The target was an AlpA family transcriptional regulator from Desulfovibrionaceae.

Target sequence: MPTKKSNDSSGADLKILHQTLPPIIARKDVQLYLGGLISSGYLANLDSQGRGPKSIKSGRRVAYLRGDLITWLESWLQG

Starting nanobody (VHH), numbered sequentially along the chain: DVQLQASGGGSVQAGGSLRLSCVASQNISSFAFIGWYRQVPGSQRERVALIAGNYIIYAGSVEGRFTISRDNAKNSIYLQMNNLKPEDSAVYYCRARDYRPYWGQGTQVTVSS

This is the structural model for those sequences.
């Protein structure tokens, strides 16, 4: 499947995070990497509203693929 | 609600410098995402500098010339703009984000050739 990358962002983008985040990030650990108010509870609340990052669930554990977390973060920062 | 008040804009010749300041009405030390944006008429706002937690990210067009910083004791955010170019002319806005974004009023920067 061809992916058409639009690299026409004229602004600061979050591409550097692909170099610093692990490939999979547990929900409980997101705040350790991104800081601020993005806590496990906040993310759980967003998930219940359908507004959170795309997640991977295994039993009671929730995690995010790095790419999905960054995609969500770009959108979340816009909003 | 947090209110942000930006200042420091003005007119300057190309090659000059300006320092923008943005003062928050309350403590912003918990805000992990703080940035400066700019907009010219008819265009979308462009994010030019961002503090994202421990990361500082710049637009390619300003990297090496602009420096974002924060002073939590003064509830302030700064943008030092050096080696200004006519294409840097825009209205500049500061932004701080926790669960929702807060925007400052714009401050005009005009760079003449």

All structures and binding outcomes described here came from computation, and none was measured.

The first design carried F33G/Y99E. Binder F33, in CDR1, had rested against a hydrophobic cluster of target I38, L73, W76 and L77, while Y99, in CDR3, had touched target Y42. The pair was expected to reduce affinity sharply, so the starting nanobody remained the incumbent. No reliable binding geometry emerged. Glycine probably left the cluster uncovered, although its effect could not be separated from that of the new negative charge at 99.

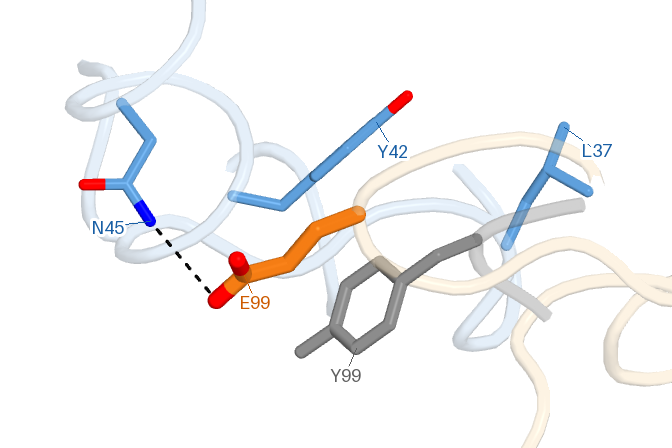
Y99E near target L37, Y42 and N45, with the old side chain in gray, the new one in orange and target residues in blue. In every panel, a dashed line is a polar contact in that particular model; the text goes by what most predictions agree on, which may be fewer bonds.

I57M/D98N altered a CDR2 residue that lay against target A12, L14 and I16, and a CDR3 residue that met target L37. This design was predicted to be harmful and was dropped. Its placement on the target was uncertain, leaving no contacts to explain the loss. The longer, more flexible methionine may have fitted poorly at 57, but either change could have been responsible.

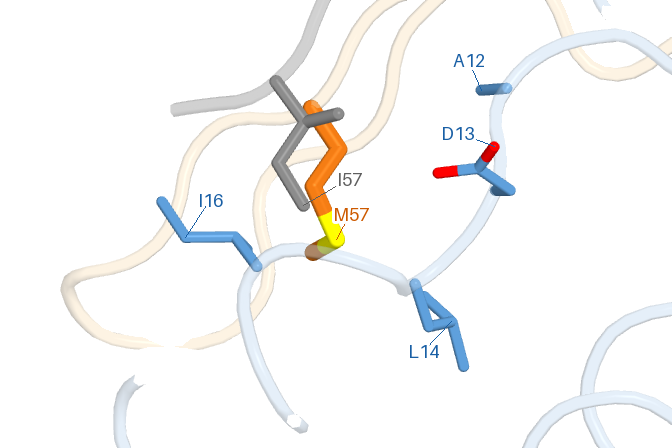
I57M beside target A12, D13, L14 and I16.

R95H/P101R changed the part of CDR3 facing the target's C terminus. Binder R95 had hydrogen bonded to the backbone of target L77 and G79, and binder P101 had leaned on G79. A large reduction in affinity was expected, and the incumbent stood. The variant could not be positioned with confidence. Histidine may have been too short to reach the backbone, and replacing proline may have loosened the loop.

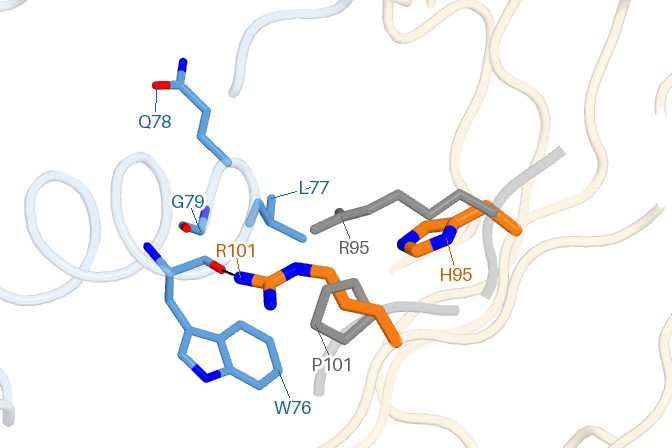
R95H/P101R with target W76, L77, Q78 and G79.

In I57V/D98Y, the residues replaced were again the isoleucine against target A12, L14 and I16 and the aspartate against target L37. The combination was expected to enhance affinity and became the incumbent. The smaller V57 kept only target I16, and Y98 lay against target L37. Elsewhere, binder A32 reached target G35 and binder F33 reached target L34, while binder Y55 lost its hydrogen bond to target T20. An aromatic ring plausibly suited the leucine better than a carboxylate had, though neither change was tested alone.

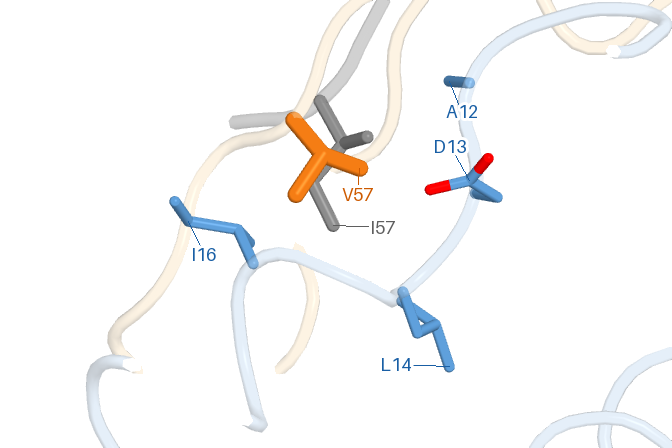
I57V with target A12, D13, L14 and I16.

A32Y/Y99R was made on this new background, where A32 in CDR1 touched target G35 and Y99 touched target L37 and Y42. The changes were predicted to be harmful and were not kept. Y32 contacted target L34 and G35, whereas R99 retained only target Y42. Binder F33 gained target L37 but lost L34 and I38. The bulky tyrosine may have disturbed the seating of its neighbor F33, or arginine may have covered the surface at 99 less well.

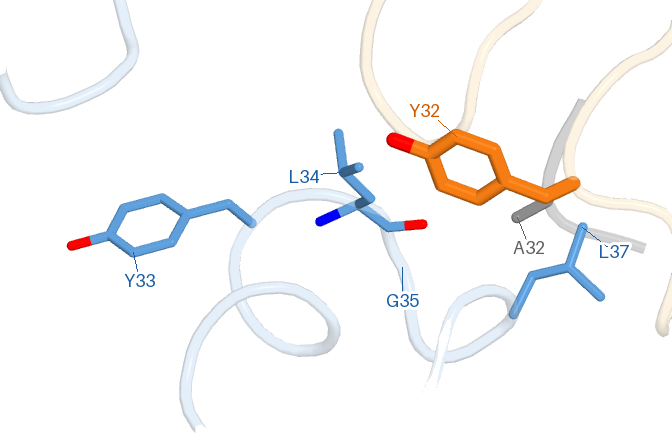
A32Y near target Y33, L34, G35 and L37.

The single change R97V replaced a CDR3 arginine that hydrogen bonded to the backbone of target W76 and lay along W76 and L77. Affinity was expected to fall steeply, and the arginine was retained. No dependable complex was obtained. Arginine offers a long aliphatic stem for packing and a tip that donates hydrogen bonds, and a short, branched valine probably could replace neither.

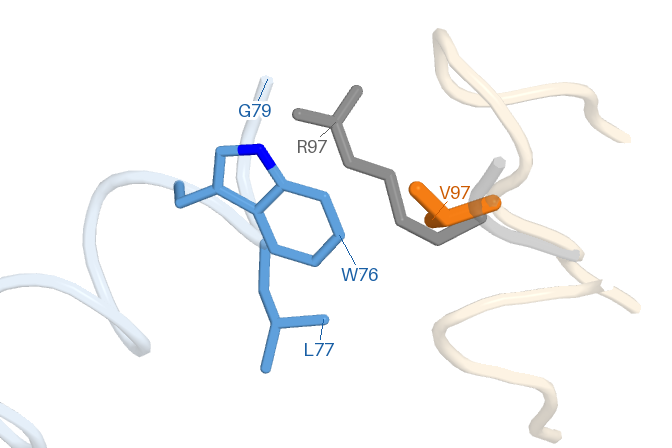
R97V laid onto the earlier design's pose, with target W76, L77 and G79.

F33H/Y55L exchanged two aromatic residues. In the incumbent, F33 contacted target L34, I38, L73, W76 and L77, and Y55 in CDR2 contacted target L17 and T20. Predicted to be very harmful, the design was discarded. Its binding mode was unresolved. The smaller, more polar histidine was likely a poor partner for the hydrophobic cluster, in line with the earlier design containing F33G, but both designs included a second change.

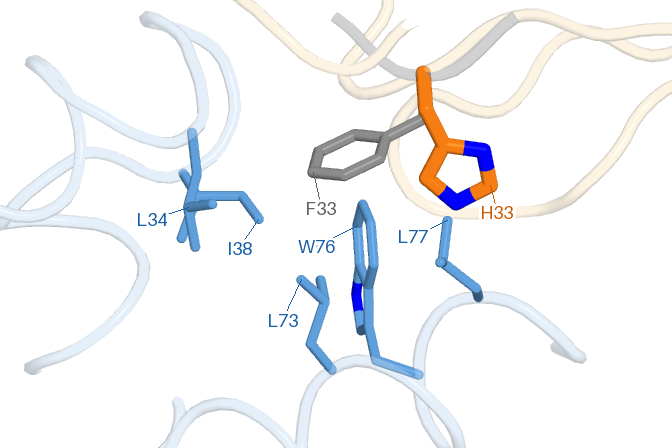
F33H superimposed on the earlier design's pose, among target L34, I38, L73, W76 and L77.

L50S affected a CDR2 leucine that only grazed target L14 and L77. It was expected to reduce affinity greatly and was not carried forward. The variant had no trustworthy pose, and the leucine's sparse contacts did not account for so large an effect. L50 may have supported neighboring binder side chains or excluded water from the hydrophobic interface, roles that a small polar serine would fill poorly.

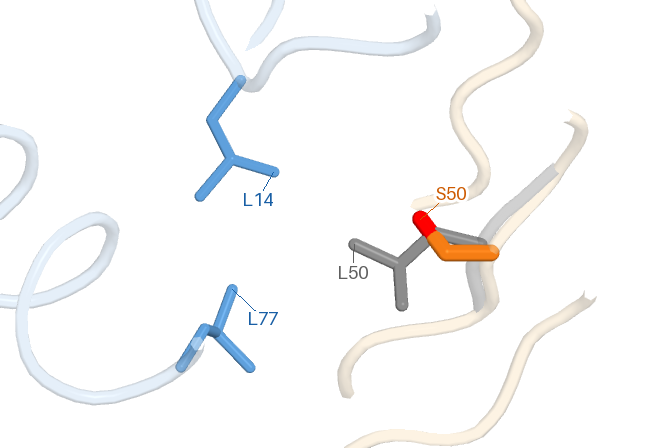
L50S placed on the earlier design's pose, with target L14 and L77.

S30A removed a hydroxyl from a CDR1 residue in marginal contact with target L37. The change was predicted to be harmless but offered no advantage, so the incumbent stayed. A30 brushed the same leucine just as lightly, suggesting that the hydroxyl contributed little at this edge of the interface.

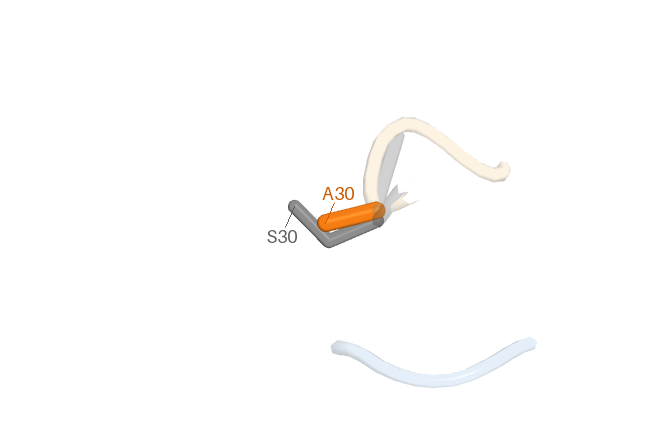
S30A, with no target residue close enough to be drawn.

Y98M replaced the CDR3 tyrosine that lay against target L37. It was predicted to be helpful, and the incumbent now carried V57 and M98. The methionine made only glancing contact with target L37 and W76, and the contacts of binder A32 with target G35 and binder F33 with target L34 disappeared. The contacts therefore did not explain the gain. A flexible, nonpolar side chain may simply have been easier to accommodate here than a rigid ring.

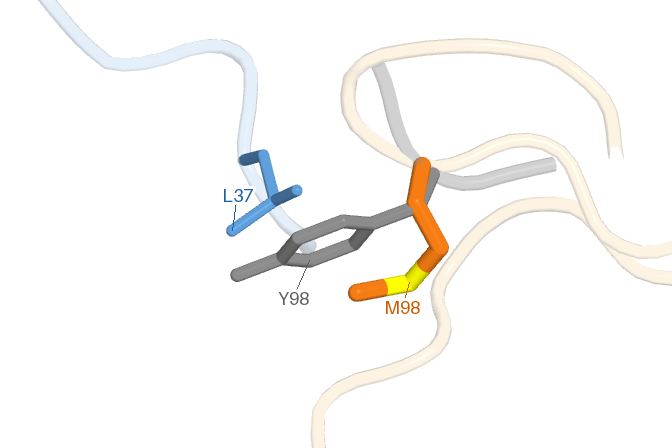
Y98M next to target L37.

Y55L/M98D removed the tyrosine resting on target L17 and T20 and put aspartate back in place of the methionine near target L37 and W76. Reduced affinity was expected, and the design was set aside. L55 kept only target L17, while D98 formed a hydrogen bond with target Y42 involving the backbone. The binder shifted, bringing its F33 against target Y42, its L50 against target L77 and its Y37 into a hydrogen bond with the L77 backbone. Binder R97 and Y99 lost their packing against target L77 and L37, respectively. Returning a charge to nonpolar surroundings at 98 may have cost more than the new contacts supplied.

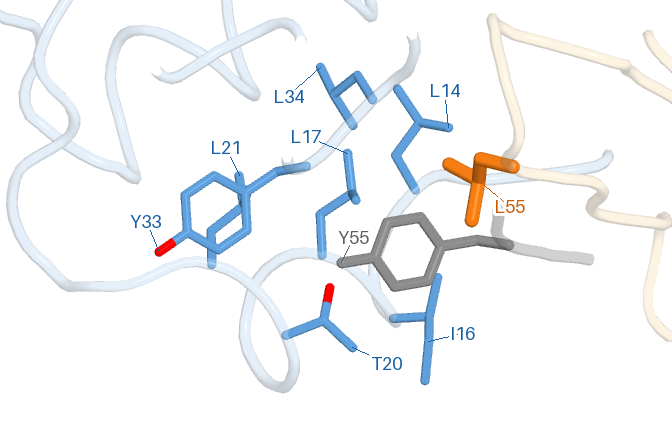
Y55L among target L14, I16, L17, T20, L21, Y33 and L34.

A59F/R97M enlarged a CDR2 alanine that sat against target G11 and replaced the arginine that engaged target W76 and L77. The pair was predicted to be severely harmful and was rejected. No credible arrangement of the complex was found. Methionine could not reproduce arginine's side-chain hydrogen bonding, which, taken with R97V, suggested that nonpolar character was insufficient at 97. Phenylalanine might also have crowded the target loop at G11.

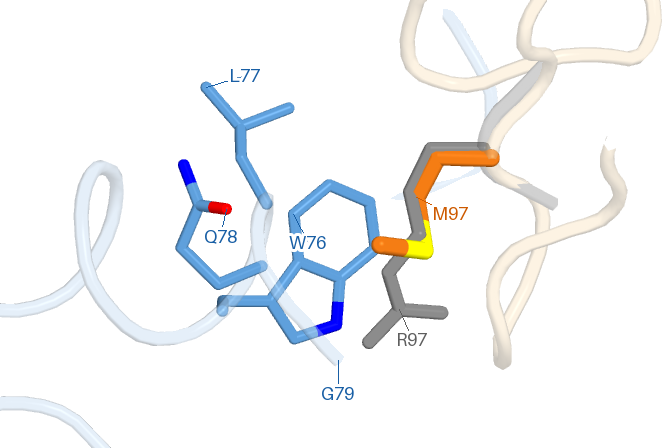
R97M overlaid on the earlier design's pose, with target W76, L77, Q78 and G79.

Y55M changed only the tyrosine facing target L17 and T20. Affinity was expected to stay about the same, and the incumbent was kept. M55 touched only target L17, and the binder moved much as it had with Y55L/M98D, gaining and losing the same contacts elsewhere. It also lost a hydrogen bond from its R95 to the backbone of target Q78. The ring at 55 thus appeared dispensable. This pointed toward M98D as the liability in the earlier pair, although leucine and methionine need not behave alike.

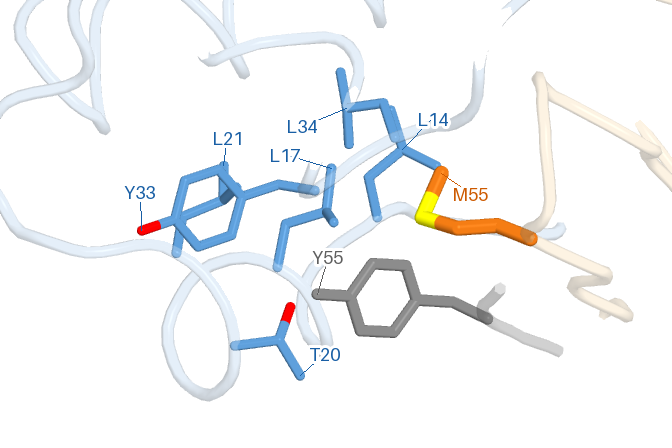
Y55M with target L14, L17, T20, L21, Y33 and L34.

F33Y/R95W modified the phenylalanine seated on target I38, L73, W76 and L77, and the arginine then bonded to the backbone of target L77 and Q78. Together the changes were predicted to be harmless, without displacing the incumbent. Y33 preserved the hydrophobic contacts and added a hydrogen bond to the backbone of target L34. W95 lay against target L77 in place of the arginine's bonds, and binder Y55 regained its hydrogen bond to target T20. These gains and losses may have roughly canceled.

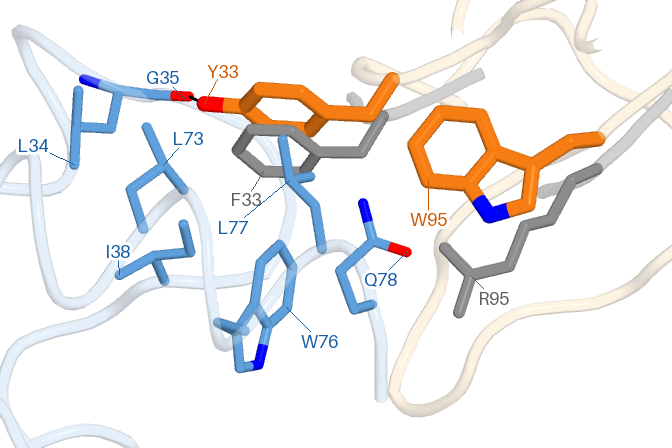
F33Y/R95W with target L34, G35, I38, L73, W76, L77 and Q78.

V57N/R95N put asparagine in place of both the valine touching target I16 and the arginine bonded to target L77 and Q78. The design was expected to reduce affinity by a wide margin and went no further. N57 hydrogen bonded to the backbone of target D13, but N95 made no lasting contact. In a shifted pose, binder Y37 and R45 formed hydrogen bonds with target L77 and Q78, respectively, while binder Y55 lost target T20 and binder Y99 lost target L37. Asparagine probably had neither arginine's reach nor tryptophan's broad surface at 95, and it also gave up nonpolar packing at 57.

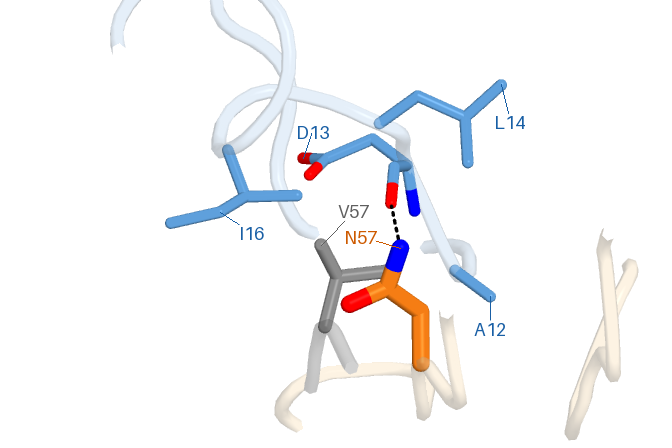
V57N near target A12, D13, L14 and I16.

F31G/Y99K removed a CDR1 phenylalanine that had no consistent target contact and replaced the CDR3 tyrosine lying against target L37. Enhanced affinity was expected, and both changes were adopted. G31 lightly touched target G36 and L37, and K99 lay against target L37 and Y42. Glycine may have let CDR1 settle closer to the target loop, while lysine's aliphatic stem could cover both target side chains and leave its charge exposed to water. The share due to each change was not established.

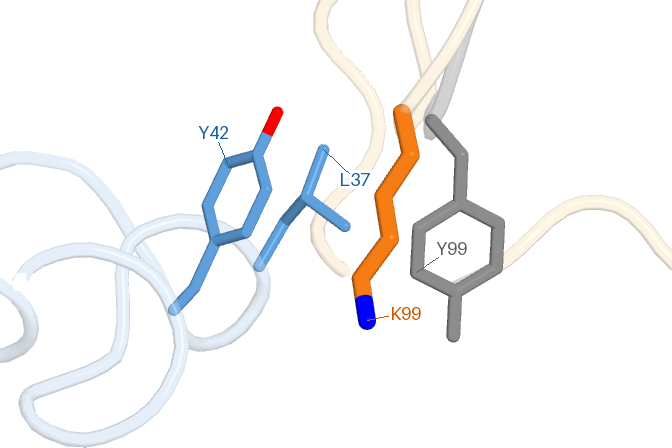
Y99K beside target L37 and Y42.

This design, F31G/I57V/D98M/Y99K relative to the starting nanobody, was the best overall. Its changes were expected to enhance affinity greatly, and its interface was modelled with confidence.

Final sequence: DVQLQASGGGSVQAGGSLRLSCVASQNISSGAFIGWYRQVPGSQRERVALIAGNYIVYAGSVEGRFTISRDNAKNSIYLQMNNLKPEDSAVYYCRARMKRPYWGQGTQVTVSS

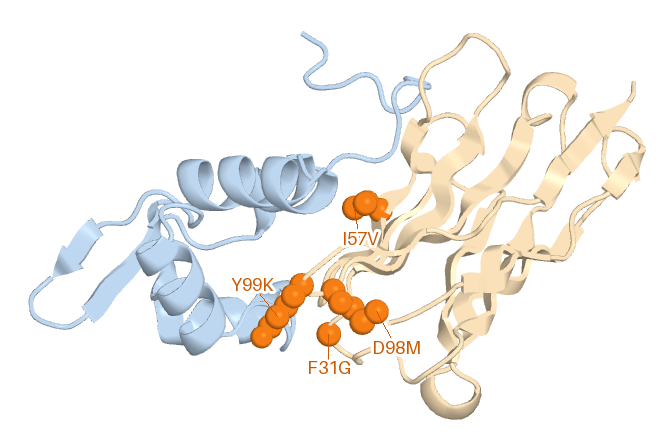
The whole final complex, with the target in pale blue, the binder in pale orange and side chains that differ from the start as orange spheres.

Overall, the predictions favored a binder that covered the target's hydrophobic cluster and hydrogen bonded to the backbone near its C terminus. Binder position 33 suited phenylalanine, which in the final complex met target L34, I38, L73, W76 and L77, and tyrosine was tolerated there alongside R95W. Arginine was preferred at binder 97, against target W76 and L77, and leucine at binder 50 despite its slight contact. Single changes supported both of these preferences. Binder 95 appeared to need a large side chain able to reach target L77. The final interface also included binder R47, bonded to the backbone of target A12 and salt bridged to target E74, and binder N54, bonded to the backbone of target L32 and Y33, but neither position was varied.

Around this core, the predictions favored methionine over tyrosine at binder 98, and accepted tyrosine or methionine at 55 and serine or alanine at 30. Valine at 57, glycine at 31 and lysine at 99 were favored on the evidence of paired changes only. The clearest substitutions to avoid were serine at 50 and valine at 97. With less certainty, because they came in pairs, the predictions also disfavored glycine or histidine at 33, shorter polar residues at 95, methionine at 97, methionine or asparagine at 57, acidic residues at 98 or 99, bulky rings at 32 or 59, and arginine in place of P101.